Client: Which surface of the target does this nanobody cover? The target is an inorganic diphosphatase from Enterococcaceae.

Target sequence: MKQFKVNVTIDRPIGYVDSYQNEYPINYGYVEGIIAQDNEWQDVYLLTDDIISSQVVSANIIAIIVRDDDVEDKWVATTTQTTYSKEDIKKKTNFLEQYFNSSIILLD

Starting nanobody: QLQLVESGGGLVQAGGSMRLSCAASGTISGYMLGWHRQAPGKQRELVAKILNSKSNYDDSVKGRFTISRDNTKNTVYLQMNSLKVEDTAVYYCAAGYLGPGSPVYWGQGTQVTVSS

Predicted starting complex, target first:
């Protein structure tokens, strides 16, 4: 499957701490109007070294995280030209993915 | 939309044990489940959390408290052993999906009082 561009809405920026004390080391958000398996908007991890100054940012979807023990997949996006390996993605998303049995599908 | 109801609180002697239950009105599968507590004059603090088979504990309760769940009964538990006076608090059950726009649902709380 080829990479594709979407608008990511960031509602959990770097440094966000949720009610369960998970700290977000990367931006996290969703793609408005794309419905995931749970009938909610599609969740997205945003991997970037760019300074993000807007709540909505154009990004390429570069990978899909498939969770064997959850009802929906997660998308991985970037604003950069950086090629992220499966290992890079695993390290950067482990703050949440540690709770799931998941695998990564890189997009072409 | 998810309702949580705690039970099992009460008075217990220091060194004793108590088990809290939290019944959910719907499926808790896929949710981060937690127990929080609020002592008089203090802020609410996370005590324990569980998602799937992985759990984490506040250092003050590690080794004494165990969080568990039963997805078939939509219930989460907190087993509290070796209770101390400083464990006295209102205990709240919480459930939330990890993701943007997902609310955290809270119970009404149950009082735990540990006397010396």
């Amino acid at each position: 499957m080829k990479q594709f561009k979407v608008n990511v809405t960031i509602d959990r920026p770097i440094g966000y701490v949720d009610s369960y004390q998970n700290e977000y080391p990367i931006n996290y958000g969703y793609v408005e109007g794309i419905i995931a398996q749970d009938n909610e908007w599609q969740d997205v991890y945003l991997l970037t070294d760019d300074i993000i100054s807007s709540q909505v940012v154009s990004a390429n979807i570069i990978a899909i995280i498939v969770r064997d023990d959850d009802v929906e997949d997660k998308w991985v996006a970037t604003t950069t030209q950086t090629t992220y390996s499966k290992e890079d993605i695993k390290k950067k998303t482990n703050f949440l993915e540690q709770y799931f049995n998941s695998s990564i599908i890189l997009l072409d | 939309q998810l309702q949580l109801v705690e039970s099992g609180g009460g008075l217990v002697q220091a060194g004793g044990s108590m088990r809290l239950s939290c019944a959910a009105s719907g499926t808790i599968s896929g949710y981060m489940l937690g127990w929080h507590r609020q002592a008089p004059g203090k802020q609410r603090e996370l005590v324990a959390k569980i998602l799937n088979s992985k759990s984490n504990y506040d250092d003050s309760v590690k080794g004494r408290f165990t969080i568990s769940r039963d997805n078939t009964k939509n219930t989460v538990y907190l087993q509290m052993n070796s209770l101390k006076v400083e464990d006295t608090a209102v205990y709240y059950c919480a459930a939330g999906y990890l993701g943007p726009g997902s609310p955290v649902y809270w119970g009404q709380g149950t009082q735990v009082t540990v006397s010396s």

Consultant: It covers loops around target Y20, a helix bearing Q98 and Y99, and an acidic patch near R12. Numbering runs sequentially along each chain, without an antibody scheme. All structures and binding outcomes here are computed, not measured.

Client: If the G99R mutant were built, would it beat the starting design?

Consultant: Probably not; they'd be even, so the parent stays. This CDR3 arginine keeps glycine's backbone hydrogen bond to target R12 and adds salt bridges to D38 and E72. Binder A94 and A95 lose contact with target Y20, perhaps cancelling the gain.

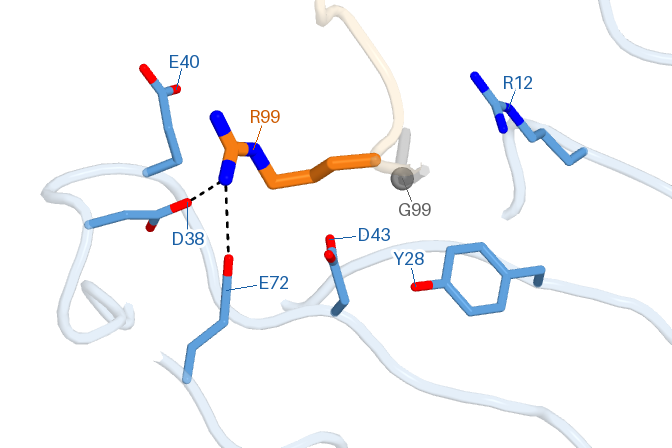
G99R, with the old residue gray, the new orange, and target residues including R12, D38 and E72 blue. The close-ups each come from a single predicted structure, whose polar contacts are dashed; the text counts only contacts that most of the models share.

Client: How would binding shift with M32S, Y97H, L98R and G101N?

Consultant: It would likely weaken greatly. No reliable pose emerges. Serine might be too small to replace M32 against target Y20 and Y99, but no substitution can be singled out.

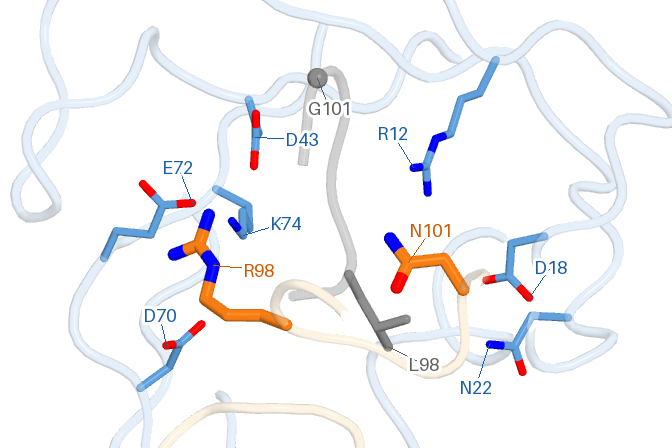
L98R and G101N overlaid on the parent's pose, near target R12, D18 and N22.

Client: Would a mutant with L51S, A94I, G96M and P100N outcompete the parent?

Consultant: No, plausibly it would lose. Its placement is uncertain. In the parent, L51 rests against target Y99 and F100, while A94 and G96 meet target Y20, so lost packing or crowding could contribute.

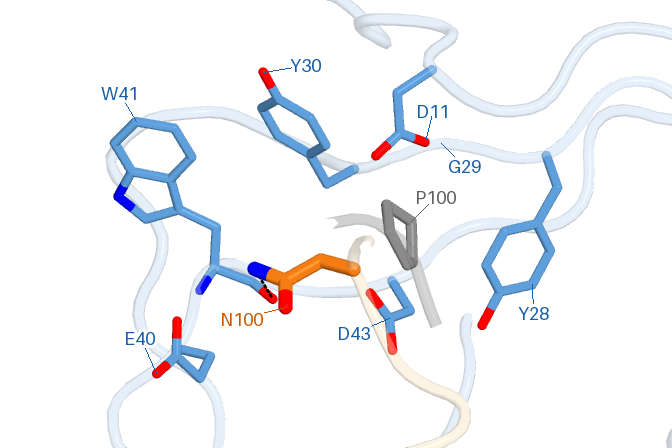
P100N beside target D11, Y28, Y30 and D43.

Client: Should I prioritize G99S?

Consultant: Yes, predicted binding rises, and this becomes the parent. The backbone bond to target R12 gives way to hydrogen bonds with target D43 and E72. A small hydroxyl seems to suit these carboxylates.

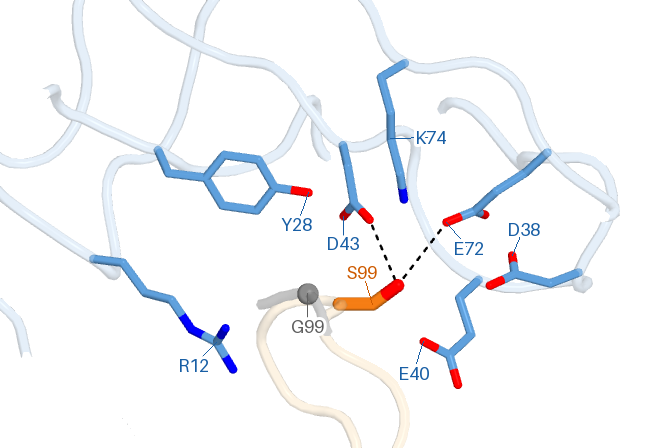
G99S with target R12, D43 and E72.

Client: Is the K49R mutant a weaker or stronger partner?

Consultant: Much weaker, by prediction. This CDR2 lysine hydrogen-bonds to target N22 and the Y20 backbone. Arginine's broader tip may not fit there, though there is no dependable pose to confirm it.

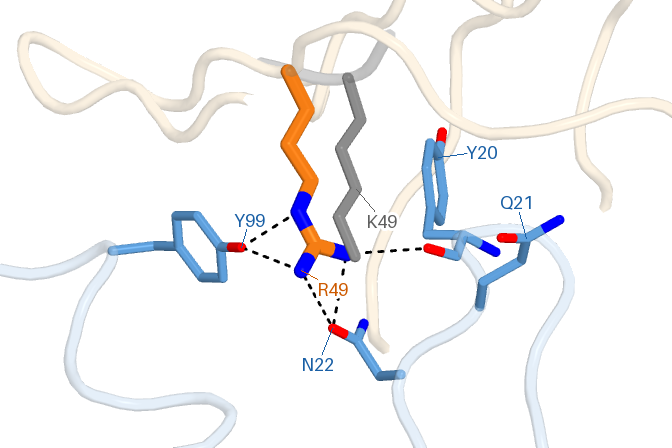
K49R near target Y20, Q21 and N22.

Client: Assuming P100A were built, would it beat the parent?

Consultant: Most likely yes, by a large predicted margin, so it joins G99S in the parent. Proline lies against target D11, Y28, G29 and D43, whereas alanine only grazes R12. Elsewhere, binder L98 gains packing with target L96, and binder G101 and S102 gain backbone hydrogen bonds to target S19 and Y20, although V104 loses its contact. Removing the rigid ring may let CDR3 settle differently.

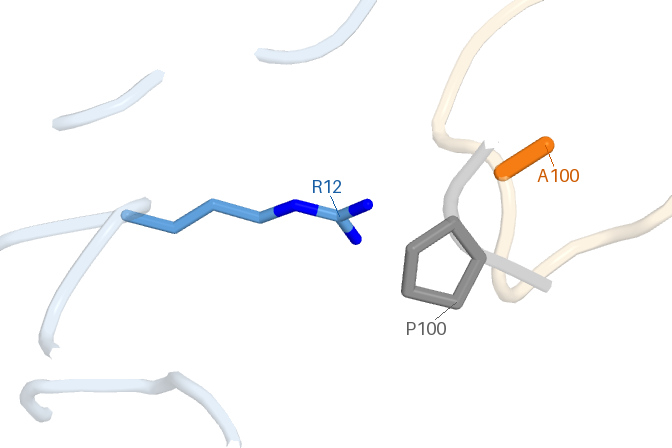
P100A near target R12, with the old binder overlaid on the new pose.

Client: What would M32L, N56K, A100S and G101R do to binding?

Consultant: They are expected to weaken it sharply. R101 forms salt bridges with target D11 and D43 but sits near positive R12 and loses glycine's bond to S19. The binder shifts, and its Y97, S102 and P103 leave target Y20. Any of the substitutions could contribute.

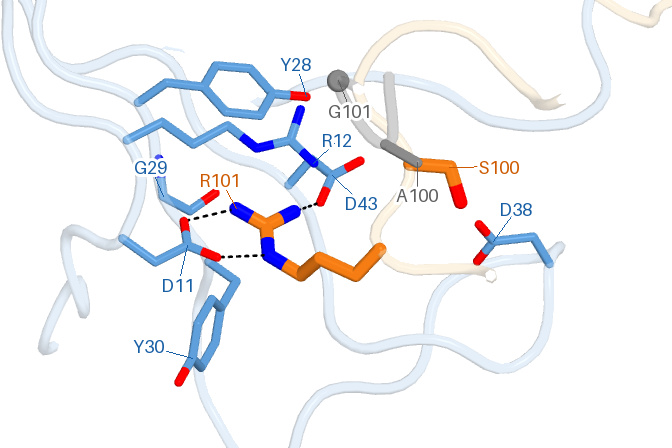
G101R and A100S near target D11, R12 and D43, with the old binder overlaid on the new pose.

Client: Would L98F outcompete the parent?

Consultant: No, it is predicted to lose badly. Leucine nestles against target L96 and F100. A rigid aromatic ring may be too bulky there, though the mutant cannot be placed with confidence.

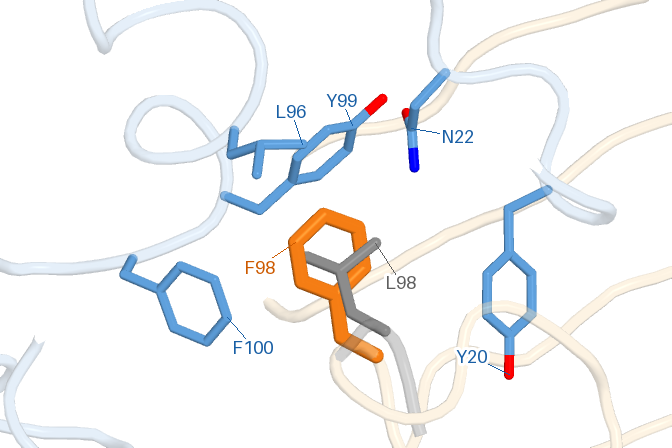
L98F beside target L96, Y99 and F100.

Client: Should S99R be a priority?

Consultant: No, computed binding falls steeply. Arginine keeps the backbone bond to target R12 and pairs with D38 and E72, but approaches positive K74. The pose moves, separating binder N56, Y97 and L98 from target Q98, Y20 and L96, respectively. Those losses may outweigh the salt bridges.

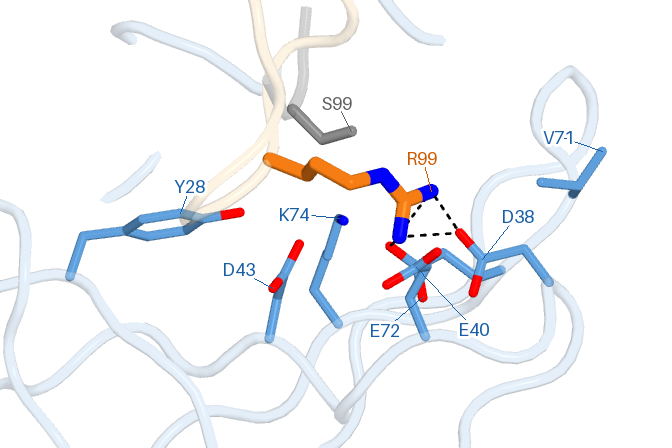
S99R among target D38, E72 and K74.

Client: Do N52E, G96E, Y97W and G101V make a weaker or stronger partner?

Consultant: Far weaker, the prediction suggests, with no settled pose. N52 hydrogen-bonds to target D69, which could repel glutamate. Both glycines bond to the target through their backbones and may lack room for side chains. These causes can't be separated.

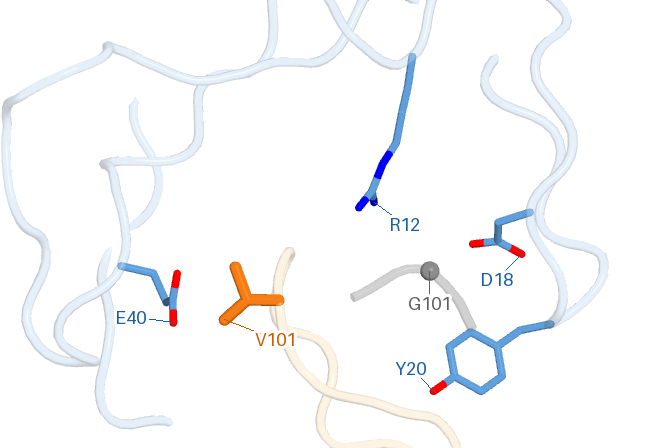
G101V overlaid on the parent's pose, near target R12, D18 and Y20.

Client: If Y97N were made, would it beat the parent?

Consultant: Probably not; it is expected to fall short. Asparagine keeps the backbone bond to target Y20, and binder A100 gains one to target R12. The contacts don't explain the decline.

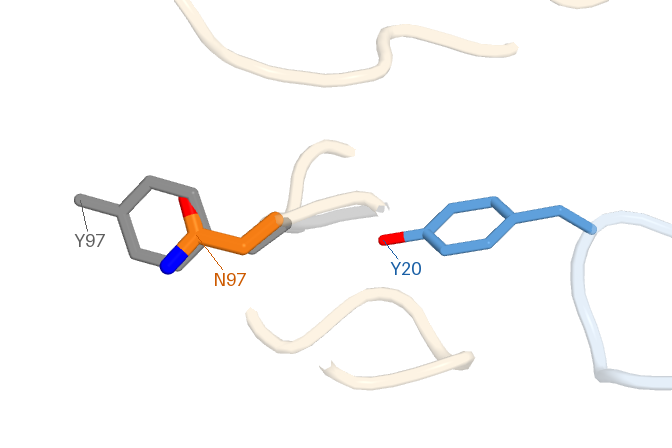
Y97N beside target Y20.

Client: How would binding change with K54V, S99R, S102A and P103E?

Consultant: It would likely weaken a great deal in the model. R99 pairs with target D38, D43 and E72, but V54 loses target Q98, A102 loses serine's bonds to target S19 and Y20, and E103 loses proline's packing on Y20. Individual effects are unresolved here.

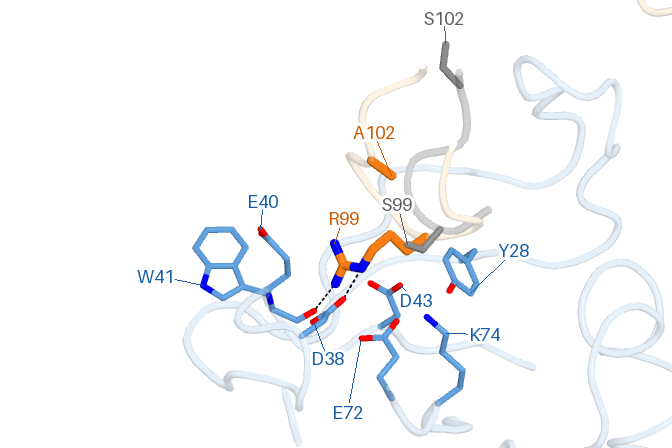
S99R and S102A, with target D38, D43 and E72.

Client: Would a mutant with N56L, G96V, S99E and S102F outcompete the parent?

Consultant: No, plausibly it would lose heavily. Without a trustworthy pose, the reasons are guesses: E99 brings negative charge toward an acidic patch, and leucine cannot reproduce N56's hydrogen bonds to target Q98 and Y99.

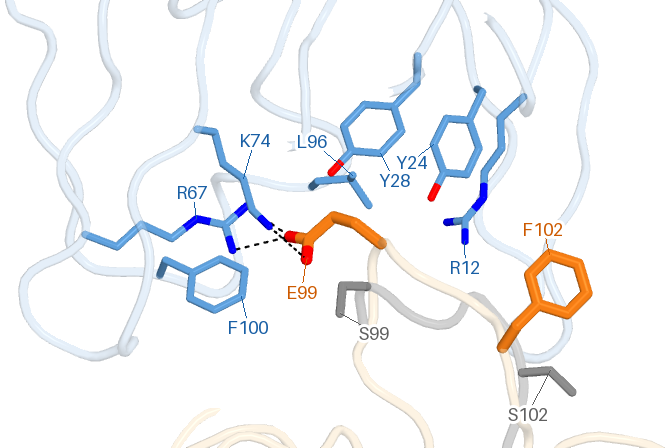
S99E and S102F, with target R12, Y28 and K74.

Client: Should I prioritize P103E alone?

Consultant: No, predicted binding drops sharply. Proline's ring lies against target Y20, while glutamate finds no lasting partner. Binder V104 takes up packing on Y20, but binder N56, Y97 and L98 lose contacts, suggesting that proline also shapes the loop.

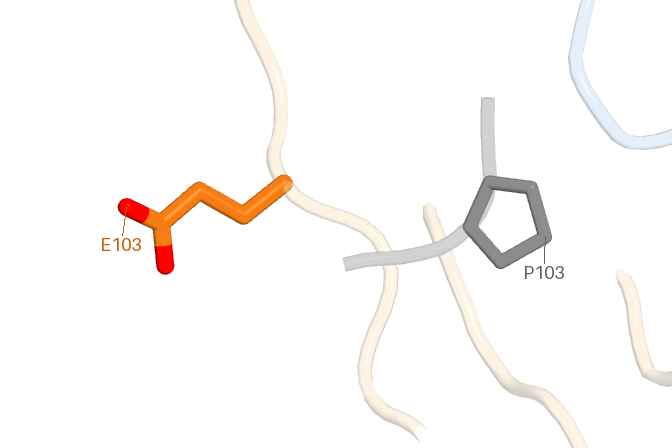
P103E, with the old binder overlaid on the new pose and no target residue close enough to draw.

Client: Is G101I a weaker or stronger partner?

Consultant: Much weaker, it appears from the model. Isoleucine reaches target Y30, E40 and W41, but glycine's backbone bond to target S19 disappears. The binder shifts, and its N56, Y97 and L98 again lose contacts.

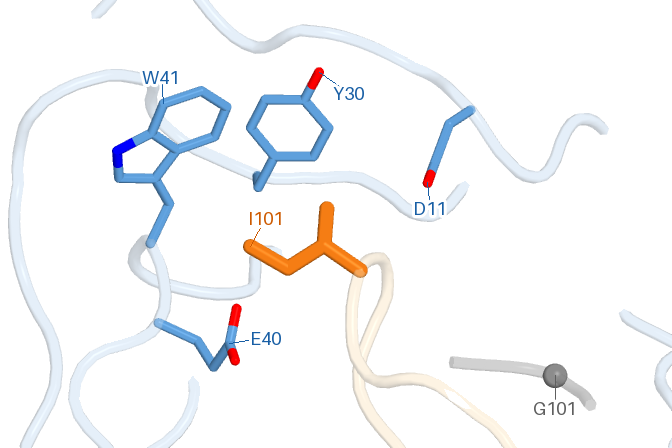
G101I near target Y30, E40 and W41, with the old binder overlaid on the new pose.

Client: Assuming G101W were built, would it beat the parent?

Consultant: Probably not; it is predicted to fall far short. Tryptophan touches target E40 and hydrogen-bonds to the W41 backbone, yet also loses S19, while binder S102 loses target Y20. Bulk here seems incompatible with the parent's loop arrangement.

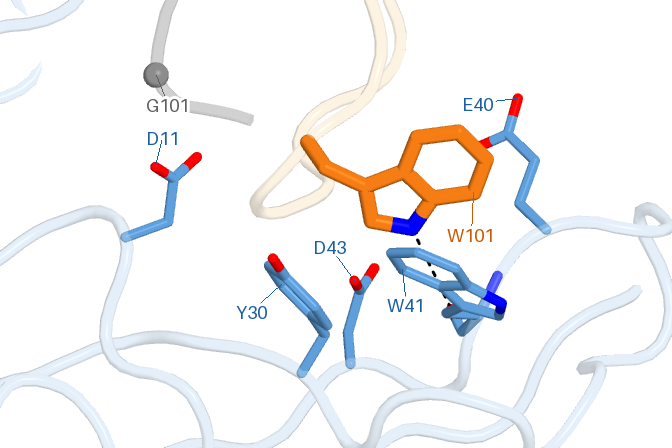
G101W near target E40 and W41, with the old binder overlaid on the new pose.

Client: How would binding shift with N56H, S99R, S102Y and V104T?

Consultant: It is predicted to strengthen, making this the parent. H56 keeps a hydrogen bond to target Q98 and packs against Y99. R99 forms salt bridges with target D38, D43 and E72. Y102 loses target S19 but keeps the backbone bond to Y20, and T104, like valine, makes no steady contact. Unlike with S99R alone, binder Y97 and L98 hold their contacts. The accompanying substitutions may accommodate arginine, but none earns individual credit.

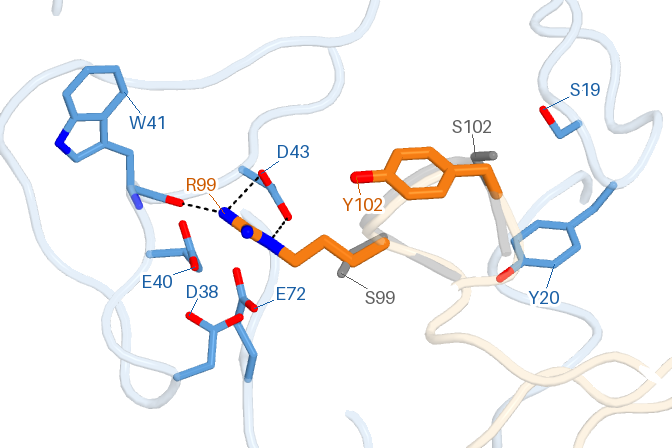
S99R and S102Y, with target Y20, D38, D43 and E72.

Client: Which design is best overall?

Consultant: That one, predicted to bind far better than the start, with a confidently modelled interface. It carries N56H, G99R, P100A, S102Y and V104T.

Final nanobody: QLQLVESGGGLVQAGGSMRLSCAASGTISGYMLGWHRQAPGKQRELVAKILNSKSHYDDSVKGRFTISRDNTKNTVYLQMNSLKVEDTAVYYCAAGYLRAGYPTYWGQGTQVTVSS

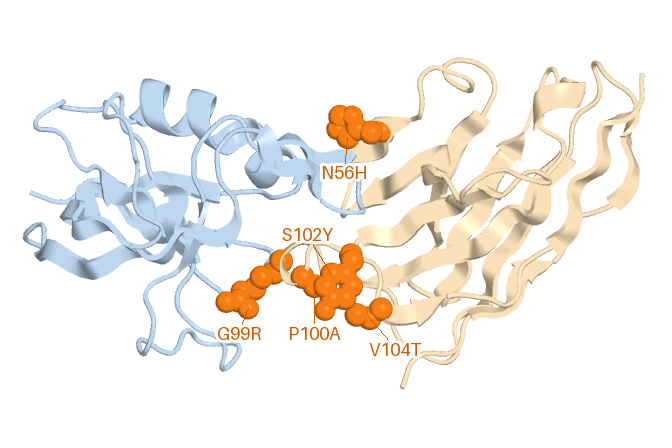
The final complex, with the target pale blue, the binder pale orange and side chains changed from the start as orange spheres.

Client: What does this target want from a binder?

Consultant: The predictions favor surrounding target Y20 with nonpolar side chains from binder M32, L46 and P103, plus hydrogen bonds from K49 and the CDR3 backbone. Around the target's helix, they favor leucines at binder 51 and 98 and polar residues at 52 and 56. In CDR3, they prefer alanine over proline at 100, tyrosine at 97 and glycine at 101. Facing the acidic patch, serine helps at binder 99, while arginine appears in an improvement only alongside other substitutions.

They disfavor larger side chains at binder 49, 98 and 101, glutamate at 103, and new salt bridges gained at the cost of the contacts around target Y20 and L96.